# Mutating a minibinder against serine acetyltransferase

The target is serine acetyltransferase from the Terrabacteria group, possibly a single domain of it: MIFKCTVEDVRAAKRFDPAAPGCIMIYFTYPGVIALRRYRRAHKLYNKGFHNLARWMAYRTRKITGIDIHPAAKIGHGVFIDHGMGLVIGETAVVGDNCVLYHGVTLGANTFEKVDRHPKLGNNVIVYAGAKIIGPVKIGDHTVIAANAVVVKDAPPYSKLIGVPAHRNTSI

The starting binder is: MSPEELLGEIEDVDELRAFAIYAMRIEKGKNASQADVAKIRKMTEAELEAYALKVFSNPKNIAYLKQ

Predicted starting complex, target first:
């Protein structure tokens, strides 16, 4: 099937990316669309007990796209990953519907123990480039996380989370 | 899930070639060699499919995929 405008992940890219080309280009060349398509297959196999096969598929996806999504992660509908290189989504992470994730983002663990240890993003969350969300923090719906922000605490819905912006060097 | 169904999850011939190498390493373990890799890289799509099906027709090899 060469025209892919009915594919949900392609439609998400068209909705969120003002520079989006036609659906064929998106389906075959957008790293986030490629990674999500491959993740959804790996996730299905992971849930059927094929853990090593799913991990191998994730390894291939990381090699092709630079995007590292653990097969056990739970990712909703309408998600757009933009650029995507250096994106890490850990084993126990949850990403709600209609989220936008940029390159260099980390949904990372806060412990080496095999427990619920990765972030939970609600619906309609935007995570700008390079942001680091660490631990099983809950991020409410409609929250915006600024570029390079470091988030280690829960946030209610409609939050705006900002890291350390650049300052002129004014050493005393 | 049958070996044929597993191969249905492989997106294209490039992935099938990578998958056949992965299958060879599962089958041969420590005995896998660069010669084995080179042989697989020369296979046609039909040969890659046949090889992967052969490897995963062995229940021991399917069990590895479930670890």
């Amino acid at each position: 099937m060469i025209f892919k405008c009915t594919v949900e992940d392609v439609r998400a890219a068209k909705r969120f990316d003002p520079a989006a080309p036609g659906c064929i280009m998106i389906y075959f060349t957008y790293p986030g669309v490629i990674a999500l398509r491959r993740y959804r297959r790996a996730h299905k196999l992971y849930n059927k007990g094929f853990h090593n096969l799913a991990r191998w598929m994730a390894y291939r996806t990381r090699k092709i796209t630079g995007i590292d999504i653990h097969p056990a992660a739970k990712i909703g509908h309408g998600v757009f990953i933009d650029h995507g290189m250096g994106l890490v989504i850990g084993e126990t992470a949850v990403v709600g519907d209609n989220c936008v994730l940029y390159h260099g983002v980390t949904l990372g663990a806060n412990t080496f123990e095999k427990v619920d240890r990765h972030p939970k993003l609600g619906n309609n969350v935007i995570v700008y480039a390079g942001a680091k969300i660490i631990g099983p923090v809950k991020i409410g719906d409609h929250t915006v996380i600024a570029a390079n922000a470091v988030v280690v605490k829960d946030a209610p819905p409609y939050s705006k989370l900002i890291g350390v912006p650049a300052h002129r060097n004014t050493s005393i | 899930m049958s070996p044929e169904e597993l191969l249905g999850e492989i997106e294209d011939v490039d992935e099938l070639r990578a998958f056949a190498i992965y299958a060879m390493r599962i089958e041969k373990g420590k005995n896998a060699s660069q010669a084995d890799v080179a042989k697989i890289r020369k296979m046609t799509e039909a040969e890659l499919e046949a090889y992967a099906l052969k490897v995963f027709s062995n229940p021991k090899n399917i069990a590895y995929l479930k670890q």

All structures here are computed models of target and binder, and the binding outcomes are predictions drawn from them, not measurements.

## E15R

What happens when E15R reverses a charge in the binder's second helix?

Predicted binding is greatly reduced, and the starting binder remains the parent. Its Glu15 lies against target Arg38 and Arg60 and forms salt bridges with them, whereas the mutant cannot be placed reliably on the target. An arginine here probably turns attraction into repulsion.

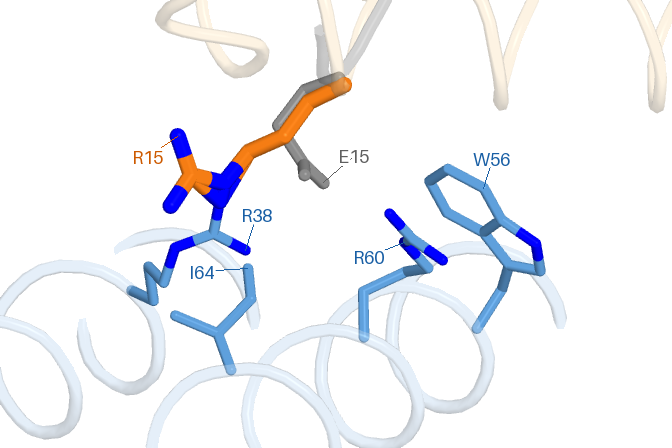
E15R near target Arg38, Trp56 and Arg60, with the old side chain in gray, the new one in orange and target residues in blue. Dashes in these pictures mark polar contacts in a single prediction; the discussion ignores those that don't recur across predictions.

## K39R

Does K39R, in the binder's third helix, make a difference?

Predicted binding is essentially unchanged, so the parent stays. The mutation preserves the positive charge, and neither side chain makes lasting contact with the target.

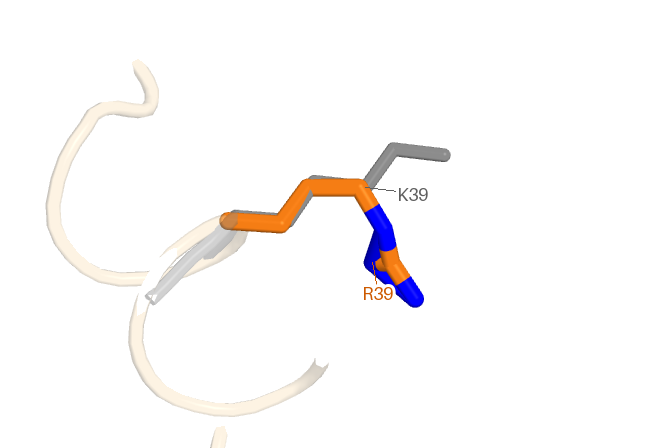
K39R, with no target residue close enough to draw.

## E9Y+S33T+K39R

How does the binder fare with E9Y+S33T+K39R?

The combination is predicted to strengthen binding and becomes the parent. In the binder's first helix, Glu9 forms a salt bridge with target Lys44 and touches Leu45. Tyr9 gives up that bridge and rests against target Arg41 and Leu45, while binder Glu11 gains packing and a salt bridge with Arg41.

An aromatic ring can cover both a leucine and the flat end of an arginine. With binder positions 33 and 39 making no steady contact, E9Y is the likeliest contributor, though it is not tested alone.

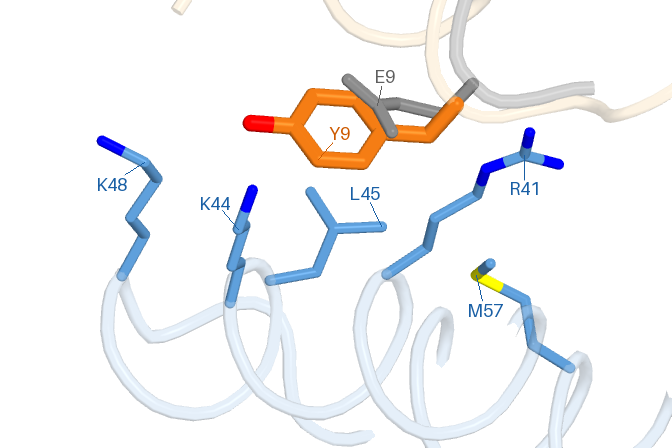
E9Y among target Arg41, Lys44 and Leu45.

## T44S

What does T44S do in a binder loop?

It leaves predicted binding about level and is not kept. Neither threonine nor serine engages the target here. A salt bridge appears elsewhere, between binder Asp12 and target Arg38, without evident benefit.

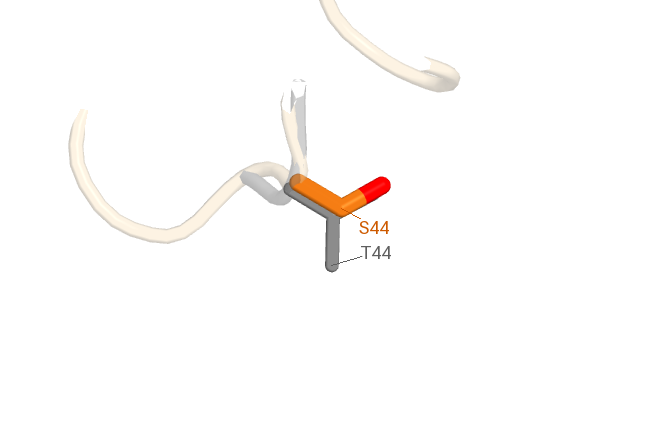
T44S, with no target residue within drawing range.

## Y9H

How does Y9H, a change of ring in the first helix, compare with the parent?

Predicted binding is reduced, so the binder keeps Tyr9. His9 still touches target Arg41 and Leu45 and adds a backbone hydrogen bond with Arg41. However, binder Met1 loses target Leu45 and Lys48, and binder Leu6 shifts from target Phe50 to Leu53. The larger tyrosine ring may better support the packing of this end of the binder.

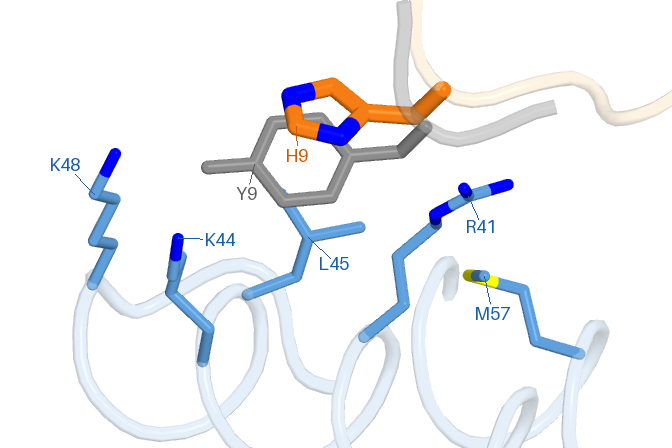
Y9H beside target Arg41, Lys44 and Leu45.

## K30P

What follows when K30P puts proline into a binder loop?

There is no appreciable change in predicted binding, and the parent is retained. Binder Tyr9 picks up contact with target Lys44, but position 30 stays out of the interface. The loop appears to tolerate proline's restricted backbone.

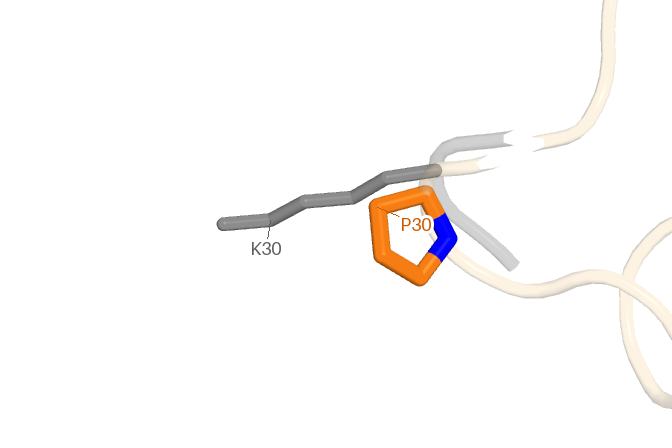
K30P, with no target residue near enough to show.

## S2T+E15Y+A35E

What is the combined effect of S2T+E15Y+A35E?

This design is predicted to weaken binding sharply and is dropped. No dependable bound arrangement emerges. Binder Ser2 and Ala35 have no stable target contacts in the parent, so suspicion falls on E15Y: neutral tyrosine cannot reproduce the salt bridges to target Arg38 and Arg60. The other mutations may still contribute.

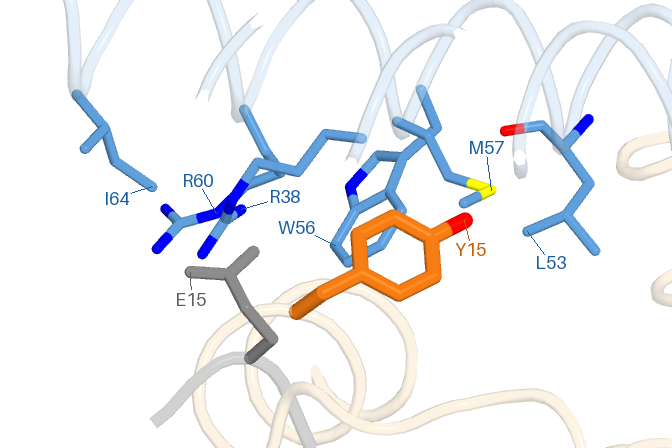
E15Y laid onto the parent's pose, near target Arg38, Trp56 and Arg60.

## I10F

How does the loop after the first helix respond to I10F?

Predicted binding is improved, and this design becomes the parent. Binder Ile10 only grazes target Trp56, while Phe10 lightly brushes both Leu53 and Trp56. Elsewhere, binder Ile62 gains contact with target Phe50. The larger ring may help the binder settle on this hydrophobic patch, although such light contacts do not fully explain the gain.

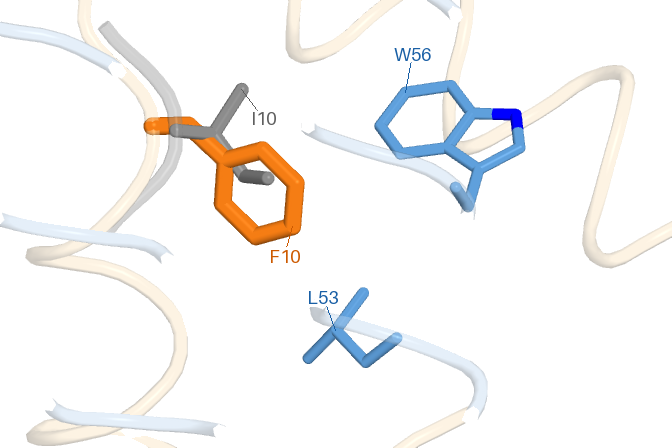
I10F next to target Leu53 and Trp56.

## E11S+F19I+K66A

What comes of changing separate parts of the interface with E11S+F19I+K66A?

Predicted binding falls steeply, and the parent stands. In the binder's loop, Glu11 forms salt bridges with target Arg37, Arg38 and Arg41, whereas Ser11 offers only a hydrogen bond to Arg41. In the second helix, F19I keeps target Trp56 but loses Leu53. In the fifth, K66A keeps target Phe50 but loses Gly49. Each smaller side chain gives something up, so the blame cannot be assigned to one.

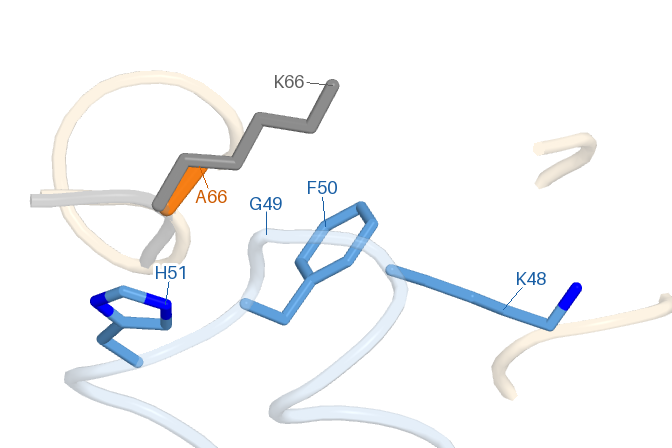
K66A by target Lys48, Gly49, Phe50 and His51.

## K66Y

What does an aromatic ring in the fifth helix bring through K66Y?

The mutation is predicted to weaken binding and is not adopted. Binder Tyr66 touches target Gly49 and Phe50, just as Lys66 does. Farther away, binder Glu15 trades packing against target Arg38 for Trp56, and binder Phe10 reaches target Met57. These contacts offer no clear explanation.

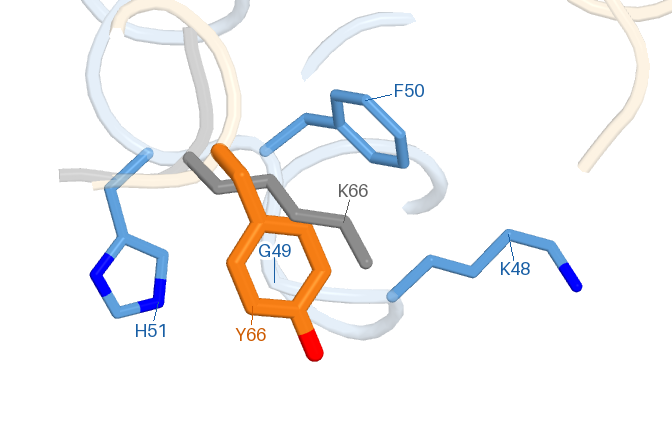
K66Y alongside target Gly49 and Phe50.

## E15R

How does E15R behave in a parent that carries Tyr9 and Phe10?

Predicted binding is again greatly reduced, and the binder keeps Glu15. The parent's salt bridges to target Arg38 and Arg60 give way to a complex too uncertain to interpret. The gains made elsewhere apparently cannot offset a positive charge facing these arginines.

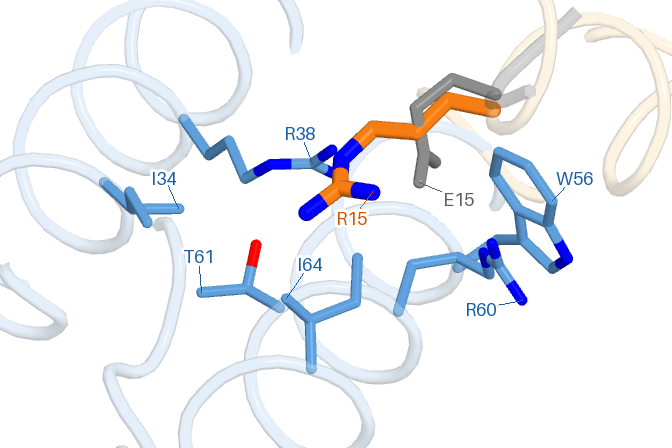
E15R superimposed on the parent's pose, with target Arg38, Trp56 and Arg60.

## L6A+Y64M+K66N

What happens when L6A+Y64M+K66N alters both ends of the binder?

A large loss of binding is predicted, so none of the mutations is kept. Binder Leu6 rests on target Phe50, but Ala6 has no steady partner. Y64M preserves a backbone hydrogen bond with target Asn52, while K66N retains target Phe50 and loses Gly49. Binder Leu65 also loses its backbone hydrogen bond to target His51. A looser hold around this target loop is a plausible cause, with each mutation's share unknown.

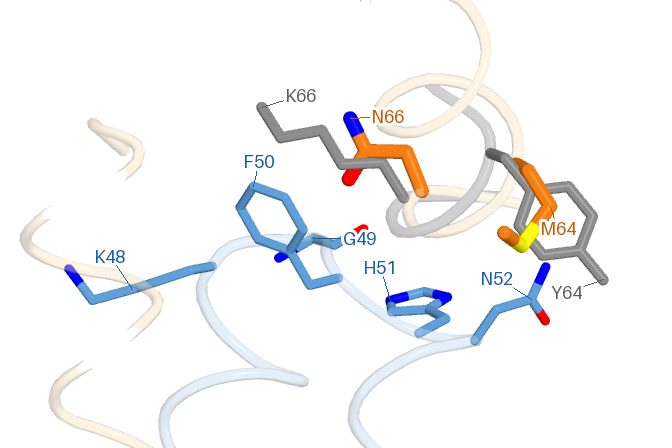
K66N and Y64M near target Gly49, Phe50, His51 and Asn52.

## E15V

How does a small hydrophobic side chain, introduced by E15V, suit the second helix?

It is predicted to weaken binding severely, leaving the parent in place. Binder Val15 touches target Trp56 but lacks glutamate's packing and salt bridges with Arg38 and Arg60. A new bridge from binder Asp12 to target Arg38 does not make up the difference. Since valine is neutral, the result suggests that avoiding repulsion is not enough and that glutamate's charge and reach matter in themselves.

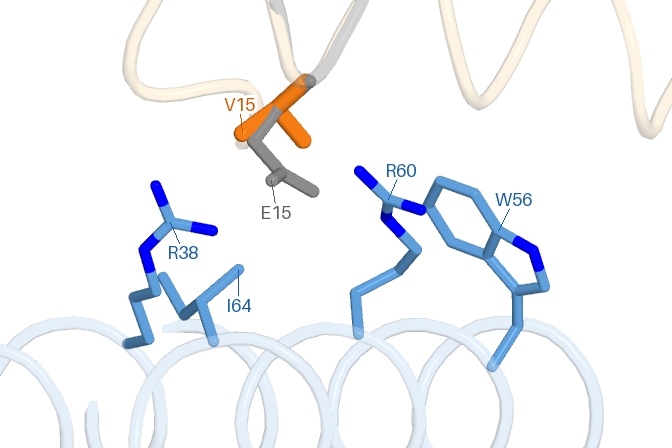
E15V amid target Arg38, Trp56 and Arg60.

## F10W+F19H+Q67D

Where does F10W+F19H+Q67D take the design?

Predicted binding is much reduced, and the design is set aside. Its position on the target is uncertain. In the parent, binder Phe19 sits against target Leu53 and Trp56, which binder Phe10 only skims, and the terminal Gln67 lightly meets target His51 and Asn52. A polar histidine may suit the hydrophobic patch poorly, but the bulkier tryptophan or the added charge could also be responsible.

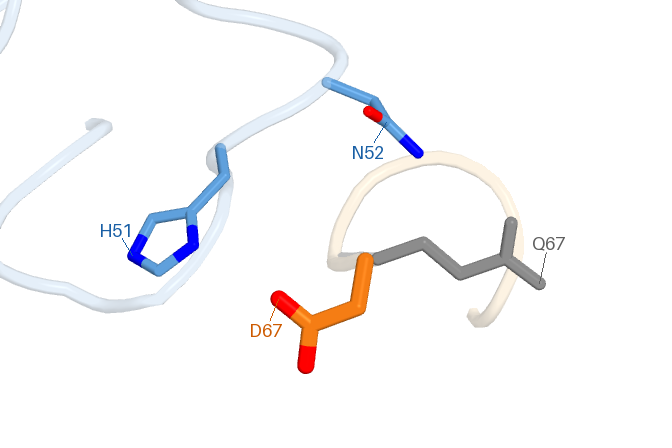
Q67D with target His51 and Asn52.

## F19D

What is the effect of F19D alone, in the second helix?

Binding is predicted to weaken drastically, so the binder retains Phe19. The mutant has no trustworthy placement on the target. Aspartate removes the ring that covers target Leu53 and Trp56 and brings a charge that is costly to bury. Despite the target's nearby arginines, this position seems to need a large nonpolar side chain.

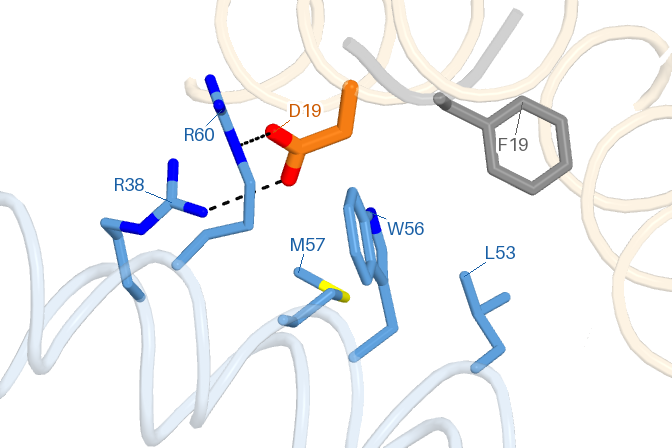
F19D near target Leu53, Trp56 and Met57.

## K66F

How does K66F, which supplies a ring without tyrosine's hydroxyl, perform?

Predicted binding is reduced, and Lys66 stays in the binder. Phe66 keeps target Phe50, exchanges Gly49 for Leu53, and makes backbone hydrogen bonds with target His51, Asn52 and Leu53. As with K66Y, binder Glu15 stops packing against target Arg38. Either ring may shift how the binder sits, though the local contacts do not explain the loss.

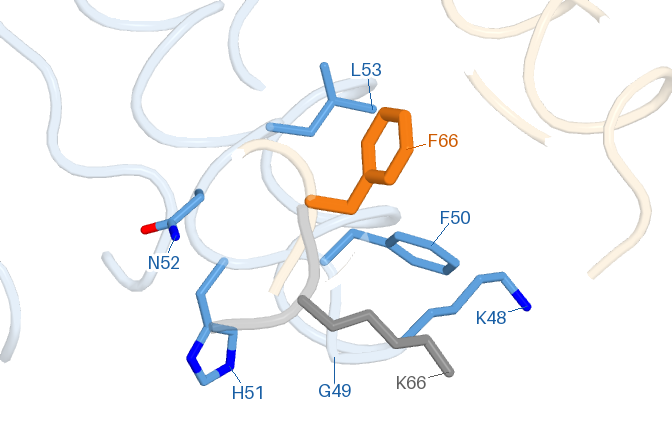
K66F beside target Gly49, Phe50, His51, Asn52 and Leu53.

## E11Q+A18S+L65A

What results from E11Q+A18S+L65A?

Together they are predicted to weaken binding greatly and are not carried forward. Binder Gln11 touches target Arg37 and Arg38 but has no charge for salt bridges. In the second helix, A18S keeps target Trp56 and Arg60 and adds a hydrogen bond to Arg60, while binder Glu15 loses its packing on target Arg38 and Arg60. In the fifth helix, L65A swaps packing on target Leu53 for Phe50 and loses the backbone bond to His51. Lost charge pairing is a likely contributor, but is not isolated here.

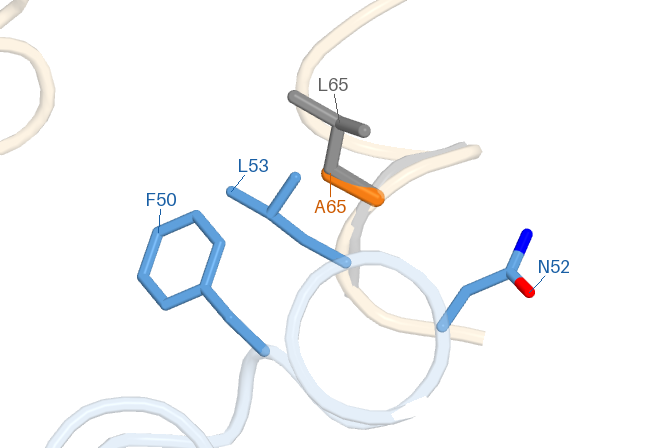
L65A by target Phe50, Asn52 and Leu53.

## D14N+Y22W+L65N

How do the second and fifth helices take D14N+Y22W+L65N?

Predicted binding drops substantially, and the parent is kept. Binder position 14 still just grazes target Arg60, and binder Trp22 lies on target Trp56 as Tyr22 does. The clearest change is at binder Asn65, which merely brushes target Gly49, losing leucine's packing on Leu53 and the backbone bonds to His51, Asn52 and Leu53. Leucine may hold this stretch of backbone in place, although the accompanying mutations cannot be cleared.

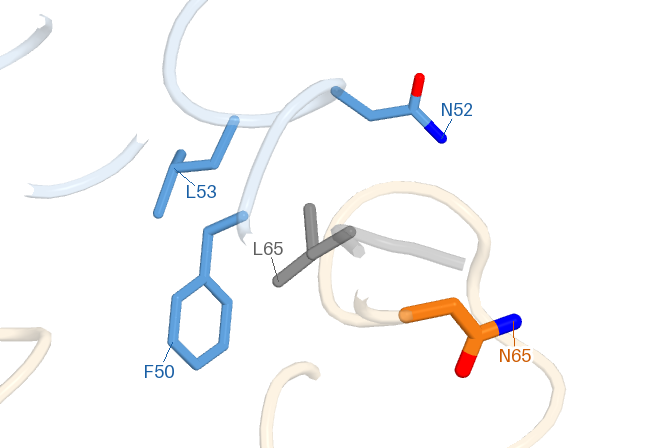
L65N near target Phe50, Asn52 and Leu53.

## E9Y+I10F+S33T+K39R

Which design comes out best overall?

The binder carrying E9Y+I10F+S33T+K39R does, with predicted binding greatly improved over the start.

Its sequence is: MSPEELLGYFEDVDELRAFAIYAMRIEKGKNATQADVARIRKMTEAELEAYALKVFSNPKNIAYLKQ

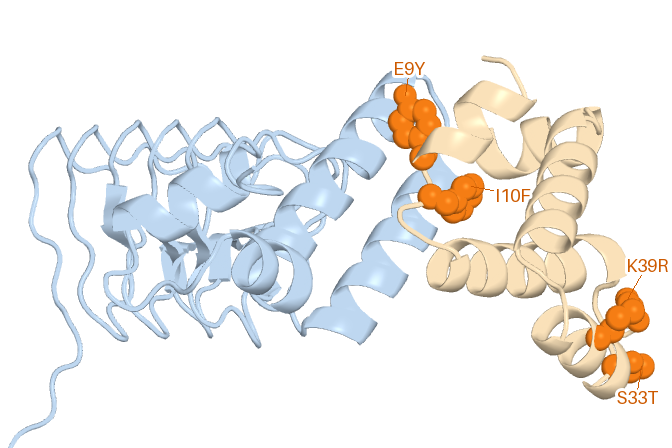
The whole final complex, with the target in pale blue, the binder in pale orange and side chains that differ from the start as orange spheres.

What does this target want from a binder?

The predictions favor acidic side chains facing the target's arginines: binder Glu15 for target Arg38 and Arg60, and binder Glu11 for target Arg37, Arg38 and Arg41. The evidence is firmest for Glu15, since Glu11 is changed only in combinations.

They also favor nonpolar cover for target Leu53 and Trp56, centered on binder Phe19, with Phe10 at the edge and Ala18 and Tyr22 also meeting that tryptophan. Binder Tyr9 is the preferred partner tried for target Arg41, Lys44 and Leu45. Binder Met1, Leu6, Ile62 and Lys66 surround target Phe50, while binder Leu65 combines packing on target Leu53 with backbone hydrogen bonds to His51, Asn52 and Leu53.

On the binder, the predictions argue against reversing or removing the charge at position 15, an acid at 19, histidine at 9 and aromatic rings at 66. Less directly, they discourage neutralizing Glu11 or replacing Leu6 and Leu65 with small or polar residues. Single mutations away from the interface make little predicted difference.